The target was a DUF1127 domain-containing protein from Paracoccaceae.

Target sequence: MTIVTDFNVTTPSFGAALTARWTALREQMAKRALYRKTLSELQCLTGRELADLGIHRSAIRGIAYEAAFGE

Starting nanobody, numbered sequentially along the chain: EVQLVESGGGLVQPGGSLRLSCAASGFNLRYFSLSWVRQAPGKGLEWIGRIAFKDNLAYNPSLKSLVTISRDNSKNTLYLQMNSLRAEDTATYYCARGSIVNLSPDPGLFEYWGQGTTVTVSS

Predicted starting complex, target first:
């Protein structure tokens, strides 16, 4: 018997693979939403308000990215 | 998904010490304002203190001598060290996340909360 294709072995894992991809997409979308919210909040601050937080305006995009996506 | 999970609560004798932990996930703890808040049985929420970006600490003046807030950014974990505990310190202790920009001590402004860990101070 040639085991080139075994449809039954492949089929049981198909739903799990789709679920994992969907979960990963949801997690990435949540992190992007946090990034956008955080960046928007920082962009609305004055230079004095940023300085009070210890943040340079040139760093706000990097900080927002690290806050959302960093580990 | 943003999650905060407190641990380290339990029974402790008066005069004792206890360290609570709050494990954070779904965001980088380093950049946000993180607060400890407690609620004694039958009482309202009491803000204990916060740590924010660049270790910007603030404490409730009435509790400042009893508590120390710290964090370990490599473990994405917030800590509360409590010393000289008294019966009135019996409460459920929560960690909560504010925003990077809003350092207000008002618990009504905190967006994410843990489930809490219970501390009982009794002989």
């Amino acid at each position: 018997m040639t085991i080139v294709t075994d449809f039954n072995v492949t089929t049981p894992s198909f739903g799990a693979a789709l679920t994992a991809r969907w979960t990963a997409l949801r997690e990435q979308m949540a992190k992007r939403a946090l990034y956008r919210k955080t960046l928007s909040e920082l962009q609305c601050l004055t230079g004095r308000e940023l300085a009070d937080l210890g943040i340079h305006r040139s760093a706000i995009r990097g900080i927002a990215y690290e806050a959302a996506f960093g580990e | 998904e943003v999650q905060l999970v407190e641990s380290g609560g339990g029974l402790v004798q008066p005069g004792g010490s206890l360290r609570l932990s709050c494990a954070a996930s779904g965001f980088n703890l380093r950049y946000f304002s993180l607060s400890w808040v407690r609620q004694a049985p039958g009482k309202g929420l009491e803000w204990i203190g916060r740590i924010a970006f660049k270790d910007n600490l603030a404490y409730n003046p009435s509790l400042k001598s009893l508590v120390t807030i710290s964090r370990d950014n490599s473990k994405n974990t917030l800590y509360l060290q409590m010393n000289s505990l008294r019966a009135e310190d019996t409460a459920t202790y929560y960690c909560a996340r504010g925003s990077i920009v809003n350092l207000s001590p008002d618990p009504g402004l905190f967006e994410y909360w843990g489930q809490g860990t219970t501390v009982t101070v009794s002989s």

All structures and outcomes described here were computed predictions, and no affinity was measured.

The first variant changed the binder's F to M at position 27, F to P at position 32 and S to M at position 99. F32 had rested against target L34 and A67, which F27 only grazed, and S99 had brushed target E41. Given these replacements, the model expected diminished binding, and the starting design remained the incumbent. The variant could not be placed reliably on the target. Losing the ring at position 32 may have uncovered a hydrophobic patch, although that replacement was not tested alone.

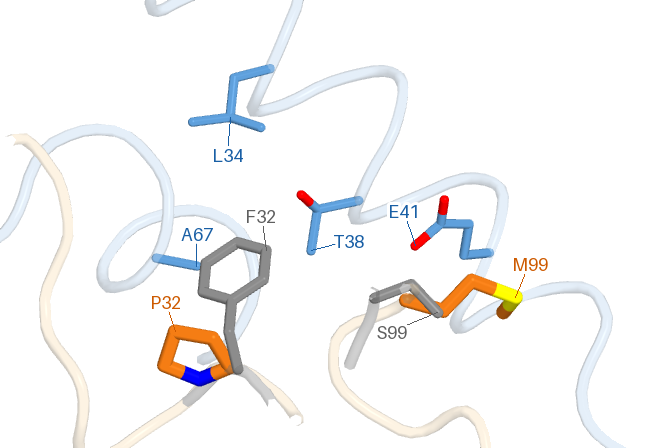
F to P at position 32 and S to M at position 99, with old side chains in gray, new ones in orange and target L34, T38, E41 and A67 in blue. The close-ups each come from a single predicted structure, whose polar contacts are dashed; only those that persist from model to model count as bonds in the text.

The next variant combined L to N at position 34, I to L at position 100 and N to A at position 102. Of these binder residues, only I100 had held a steady contact, with target T38. Computed against the incumbent, the outcome was about flat for binding, and the replacements were not kept. L100 still met T38, as might be expected of an isomer of isoleucine. Elsewhere, binder N28 lost its hydrogen bond to the target E66 backbone and its packing against A67, and binder Y31 left target I63, at little apparent net cost.

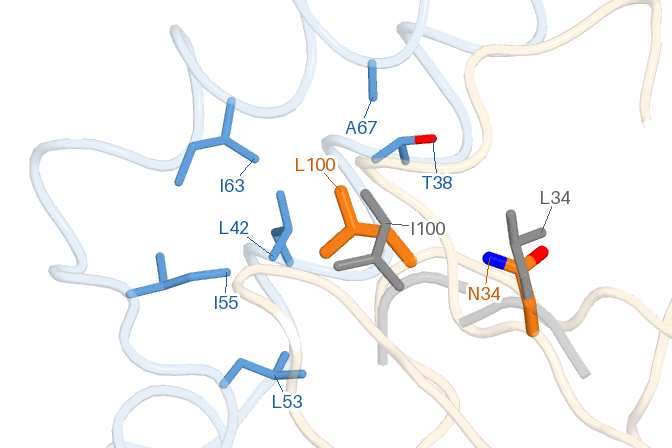
I to L at position 100 and L to N at position 34, shown with target T38, L42, L53, I55, I63 and A67.

L to P at position 57 altered a CDR2 residue that had no lasting contact with the target. What happened to modelled binding was that it went down, so the incumbent stood. No dependable binding geometry emerged, and the contacts did not explain the loss.

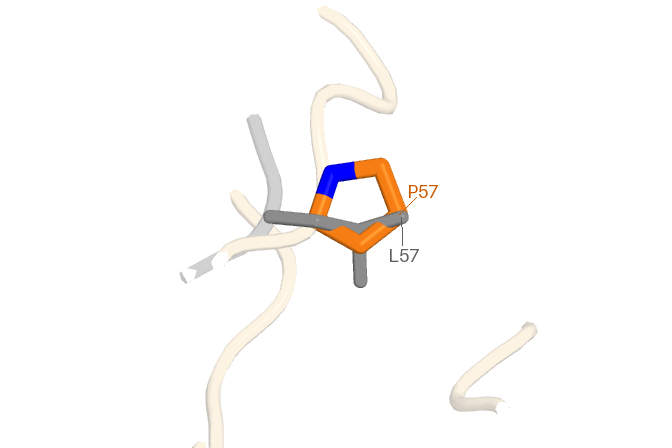
L to P at position 57, with no target residue near enough to draw.

Y to H at position 31 replaced a CDR1 ring that had lain against target I63, E66 and A67. Predicted affinity for this variant fell, and tyrosine was retained. The position of the binder became uncertain. The smaller, more polar histidine probably covered this stretch of target helix less well.

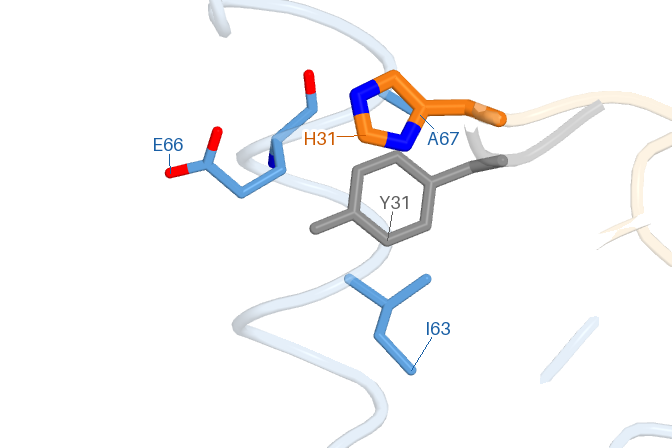
Y to H at position 31, beside target I63, E66 and A67.

Another variant carried G to H at position 26, L to N at position 34 and L to K at position 103. In the binder, G26 had skimmed target L34 and A68, position 34 had no steady partner, and L103 had leaned on target L53. Given these replacements, the model expected improved binding, and all three passed into the new incumbent. K103 formed a salt bridge with target D52, whereas H26 and N34 made no steady contact. Binder I100 shifted from target T38 to L42, and binder N28 stopped packing against target A67. The new charge pair and the more hydrophobic partner for I100 were plausible contributors, but their effects were not separated.

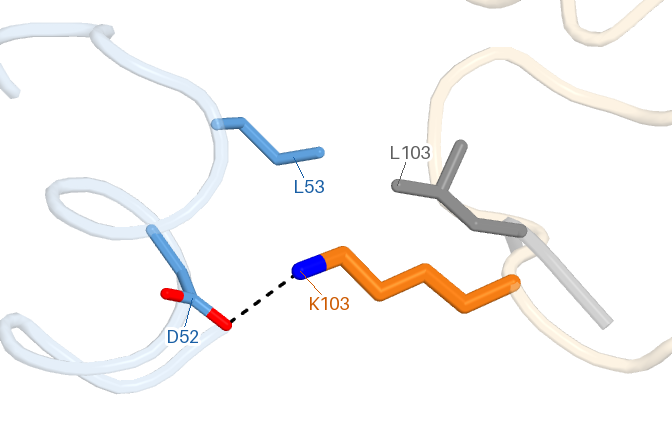
L to K at position 103, beside target D52 and L53.

K to N at position 103 then exchanged the lysine paired with target D52 for a shorter, neutral residue. Computed against the incumbent, the outcome was negative for binding, and lysine stayed. N103 only grazed target L53. Binder N28 regained packing and a backbone hydrogen bond with target A67, and I100 regained target T38, without making up the difference. This single replacement suggested that the charge and reach of lysine mattered here.

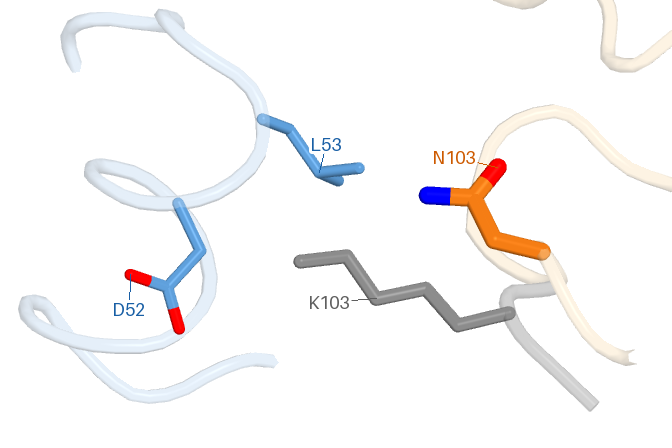
K to N at position 103, beside target D52 and L53.

I to P at position 100 was paired with E to D at position 111. I100 had contacted target L42, while E111 had formed a salt bridge with target K37 and lain near the like-charged target E41. With this pair, modelled binding went down, and neither replacement was kept. The complex was too uncertain for contacts to be assigned. Proline may have distorted CDR3 while removing hydrophobic bulk, though its share of the loss was unknown.

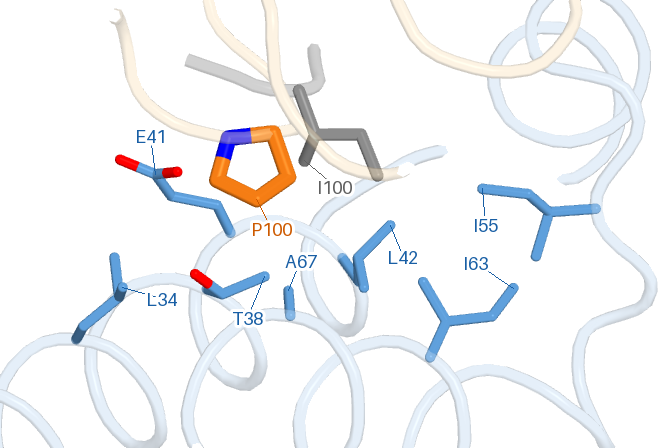
I to P at position 100, among target residues including T38, E41, L42 and I55.

S to D at position 99 changed a small CDR3 residue that had lightly touched target K37 and E41. Predicted affinity dropped sharply, and serine was retained. The model found no convincing placement for the variant. Although aspartate could in principle pair with K37, repulsion from E41 or the cost of partly burying a charge probably dominated.

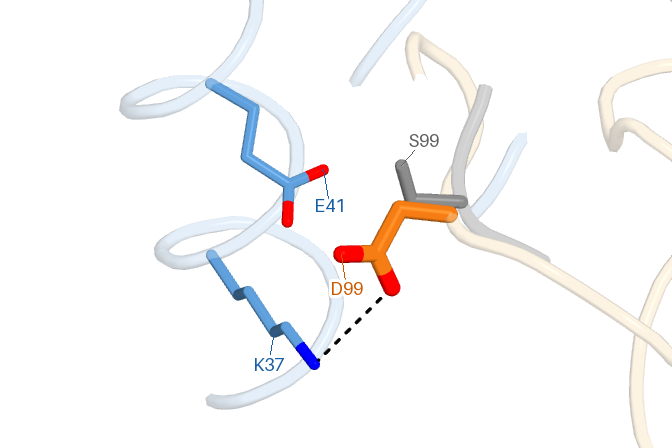
S to D at position 99, beside target K37 and E41.

The following variant changed Y to I at position 31, K to A at position 54 and E to A at position 111. Y31 had covered target I63, E66 and A67, K54 had lain against target G54 and hydrogen-bonded to its backbone, and E111 had paired with target K37. Given these replacements, the model expected greatly diminished binding, and the incumbent was unchanged. No trustworthy complex was obtained. Removing an aromatic surface and two polar interactions at once likely weakened several parts of the interface.

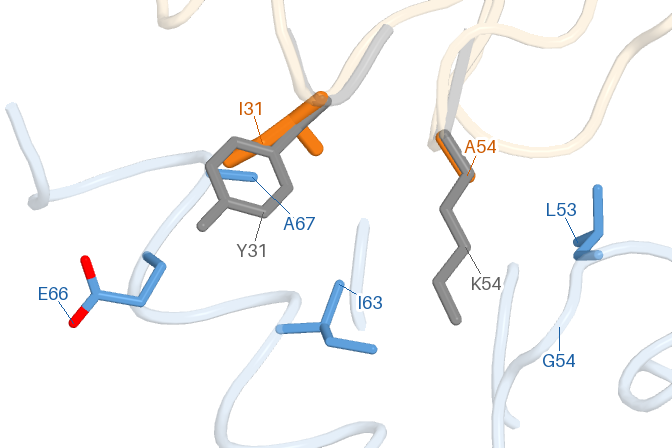
Y to I at position 31 and K to A at position 54 in superimposed designs, with target L53, G54, I63, E66 and A67.

L to P at position 57 was tried again, now in the binder carrying H26, N34 and K103, where L57 still had no steady target contact. Computed against this incumbent, the outcome was positive for binding, and proline was carried forward. P57 made no steady contact either. However, binder N28 recovered its packing and backbone hydrogen bond with target A67, and binder R97 met target L34, while binder F53 left target I63. Proline may have acted indirectly by restricting the CDR2 backbone. Because the same replacement had been unfavorable in the starting design, any such benefit appeared to depend on the rest of the sequence.

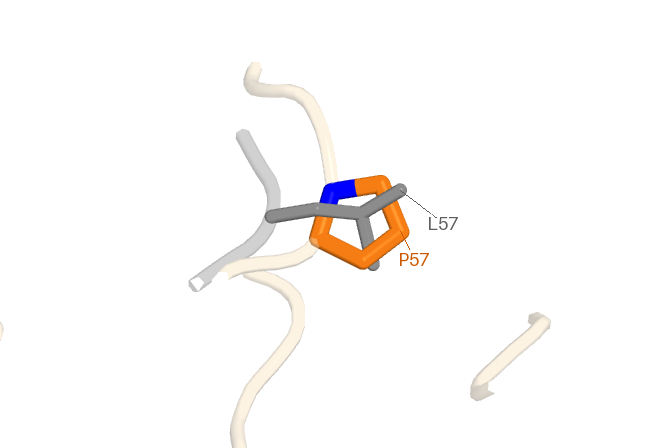
L to P at position 57 in superimposed designs, with no target residue near enough to draw.

Y to R at position 31, F to L at position 32 and I to V at position 100 were introduced together. Y31 had contacted target I63, E66 and A67, F32 target L34 and A67, and I100 target L42. What happened to modelled binding was that it fell steeply, and the variant was set aside. Its contacts could not be read with confidence. The loss of both aromatic rings and the shortening of residue 100 probably left the target's hydrophobic surface poorly covered.

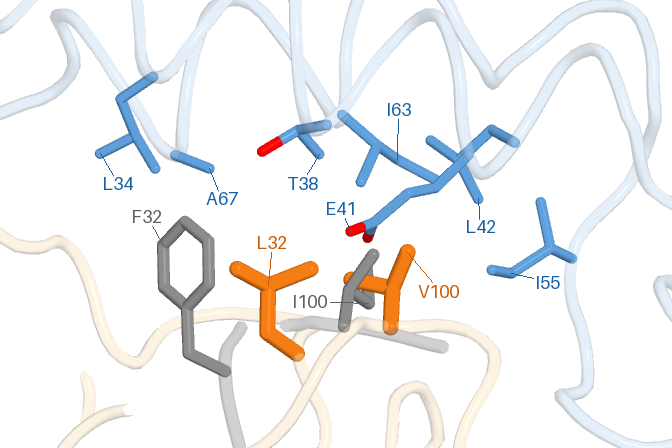
I to V at position 100 and F to L at position 32, with target residues including L34, L42, I55 and A67.

A further variant changed H to G at position 26, I to L at position 100 and E to D at position 111. In the incumbent, H26 had come to rest against target E27 and K31, I100 met target L42, and E111 both packed and formed a salt bridge with target K37. Predicted affinity went down, and none of the replacements was kept. G26 and D111 had no steady partners, and L100 lay against target T38 instead of L42. Binder F53 gained target I63 and V101 gained L42, but binder N28 lost A67 and Y31 lost I63. All three replaced sites had given up contacts, so any of them could have contributed.

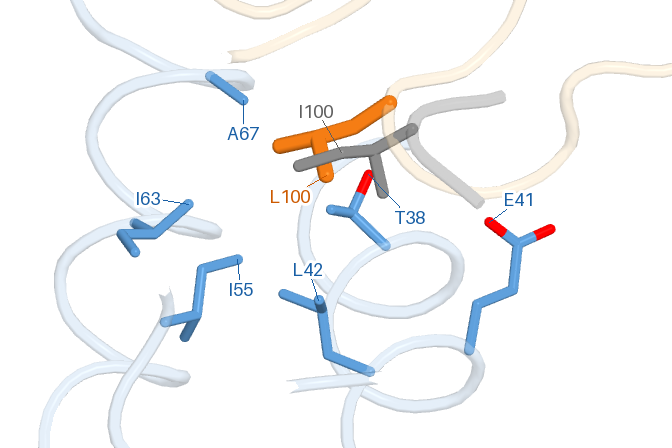
I to L at position 100, with target T38, E41, L42, I55, I63 and A67.

F to L at position 27 accompanied F to Y at position 32. Both phenylalanines had touched target L34, and F32 also reached target A67. Given this pair, the model expected much weaker binding, and both phenylalanines stayed. The variant had no reliable bound arrangement. A tyrosine hydroxyl may have been poorly tolerated on this nonpolar patch, or the smaller leucine may have supported CDR1 less well.

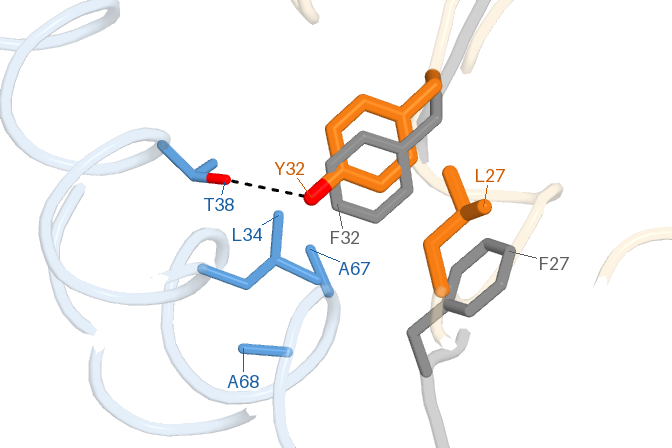
F to Y at position 32 and F to L at position 27, with target L34, T38, A67 and A68.

I to L at position 100 was next made alone, at the residue that lay against target L42. Computed against the incumbent, the outcome was strongly negative for binding, and isoleucine was retained. Leucine again settled on target T38, suggesting that the branching of isoleucine fitted the L42 site better. This could explain why leucine had been tolerated in a variant of the starting design, where I100 had no L42 contact to lose. The contacts did not establish why the loss was milder when positions 26 and 111 also changed.

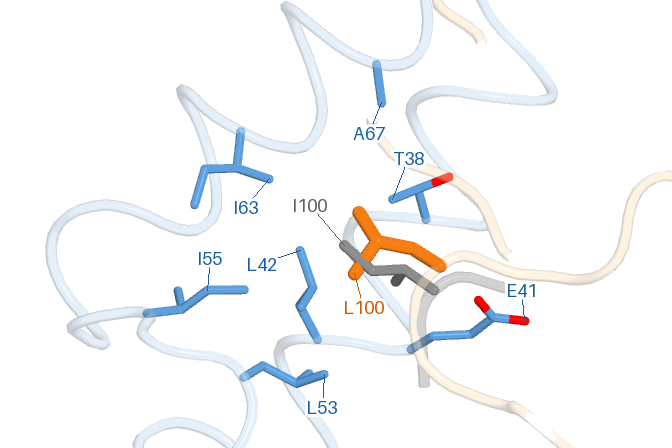
I to L at position 100, among target residues including T38, L42, L53 and I55.

D to G at position 55 was combined with E to D at position 111. Binder D55 had no steady target contact, and E111 had bridged to target K37 while sitting close to target E41. With these replacements, modelled binding went up, and the variant became the incumbent. Neither new residue held a steady contact, but binder S99 gained a hydrogen bond to target E41, I100 reached target I55, and F53 recovered target I63. Binder H26 lost target E27, and N28 lost its contacts with target A67. The shorter acid may have eased repulsion from E41, and glycine may have let CDR2 adjust. Neither could be credited alone, particularly as D111 had also appeared in two unfavorable variants.

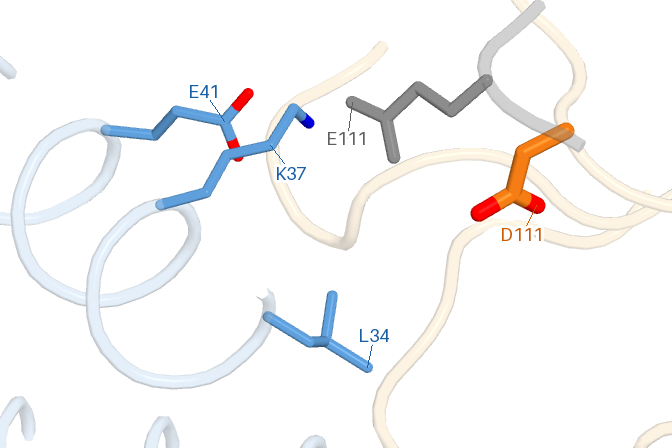
E to D at position 111, with target L34, K37 and E41.

H to G at position 26, A to V at position 52 and F to L at position 53 followed. H26 had only brushed target G70, A52 had no steady partner, and F53 had spanned target I55 and I63. Predicted affinity fell markedly, and the incumbent held. G26 made no steady contact, and V52 grazed target L53. The binder's new leucine kept target I55 but did not reach I63, and binder I100 lost I55. Thinner packing around these two target isoleucines was a likely cause, although the replacements were not separated.

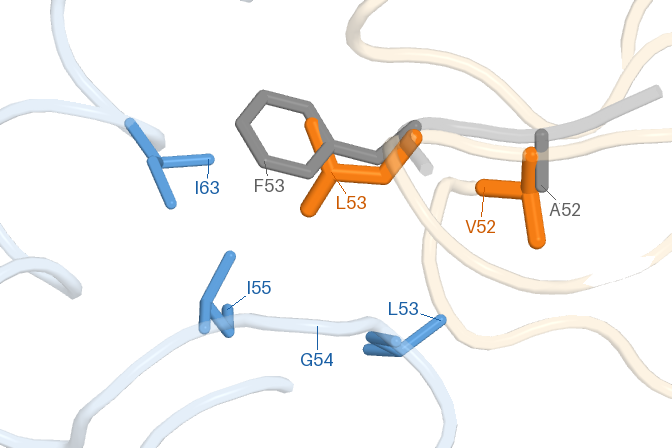
F to L at position 53 and A to V at position 52, with target L53, G54, I55 and I63.

I to R at position 100 replaced the side chain that lay against target L42 and I55. Given this replacement, the model expected greatly diminished binding, and isoleucine stayed. The binder could not be positioned with any certainty. A long, charged side chain was probably ill suited to a site lined by aliphatic residues.

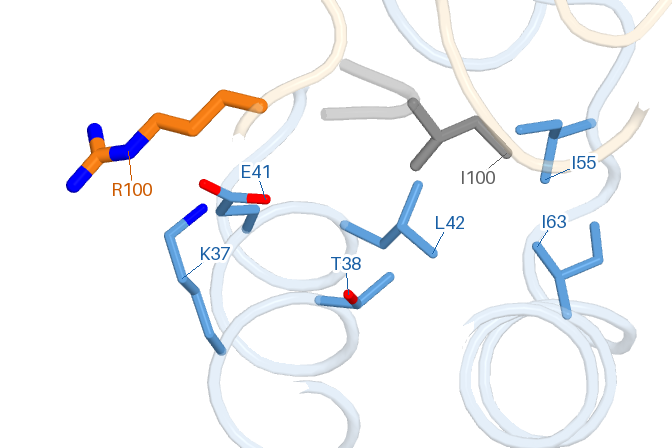
I to R at position 100 in superimposed designs, with target K37, T38, E41, L42, I55 and I63.

The best design overall carried G to H at position 26, L to N at position 34, D to G at position 55, L to P at position 57, L to K at position 103 and E to D at position 111. Its predicted binding was far better than that of the starting nanobody, and its interface was modelled with confidence.

Final sequence: EVQLVESGGGLVQPGGSLRLSCAASHFNLRYFSNSWVRQAPGKGLEWIGRIAFKGNPAYNPSLKSLVTISRDNSKNTLYLQMNSLRAEDTATYYCARGSIVNKSPDPGLFDYWGQGTTVTVSS

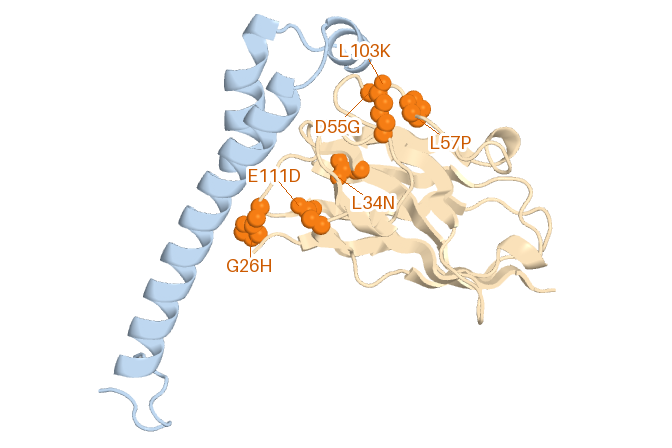
The whole final complex, with the target in pale blue, the binder in pale orange and side chains that differ from the start as orange spheres.

Taken together, the predictions favored a binder that covered this target's hydrophobic surface with aromatic and branched side chains. Binder Y31 lay on target I63, E66 and A67, F32 on target L34 and A67, and F53 on target I55 and I63. In CDR3, isoleucine was preferred at position 100 against target L42 and I55, while V101, which was never varied, covered target E41, L42 and L45. The favored polar partners were a lysine at position 103 for target D52 and a small, neutral serine at position 99 for target E41. Binder K54 rested on target L53 and G54, whereas the salt bridge to target K37 was dispensable in the final design.

The predictions argued against histidine at position 31, aspartate at position 99, asparagine at position 103, and arginine or even leucine at position 100 once the L42 contact had formed. Every variant that replaced F32 or F53 also fared worse, though always alongside other changes. Replacements away from direct contact, such as proline at position 57, were favored only in particular sequence backgrounds and would need to be reassessed in any other.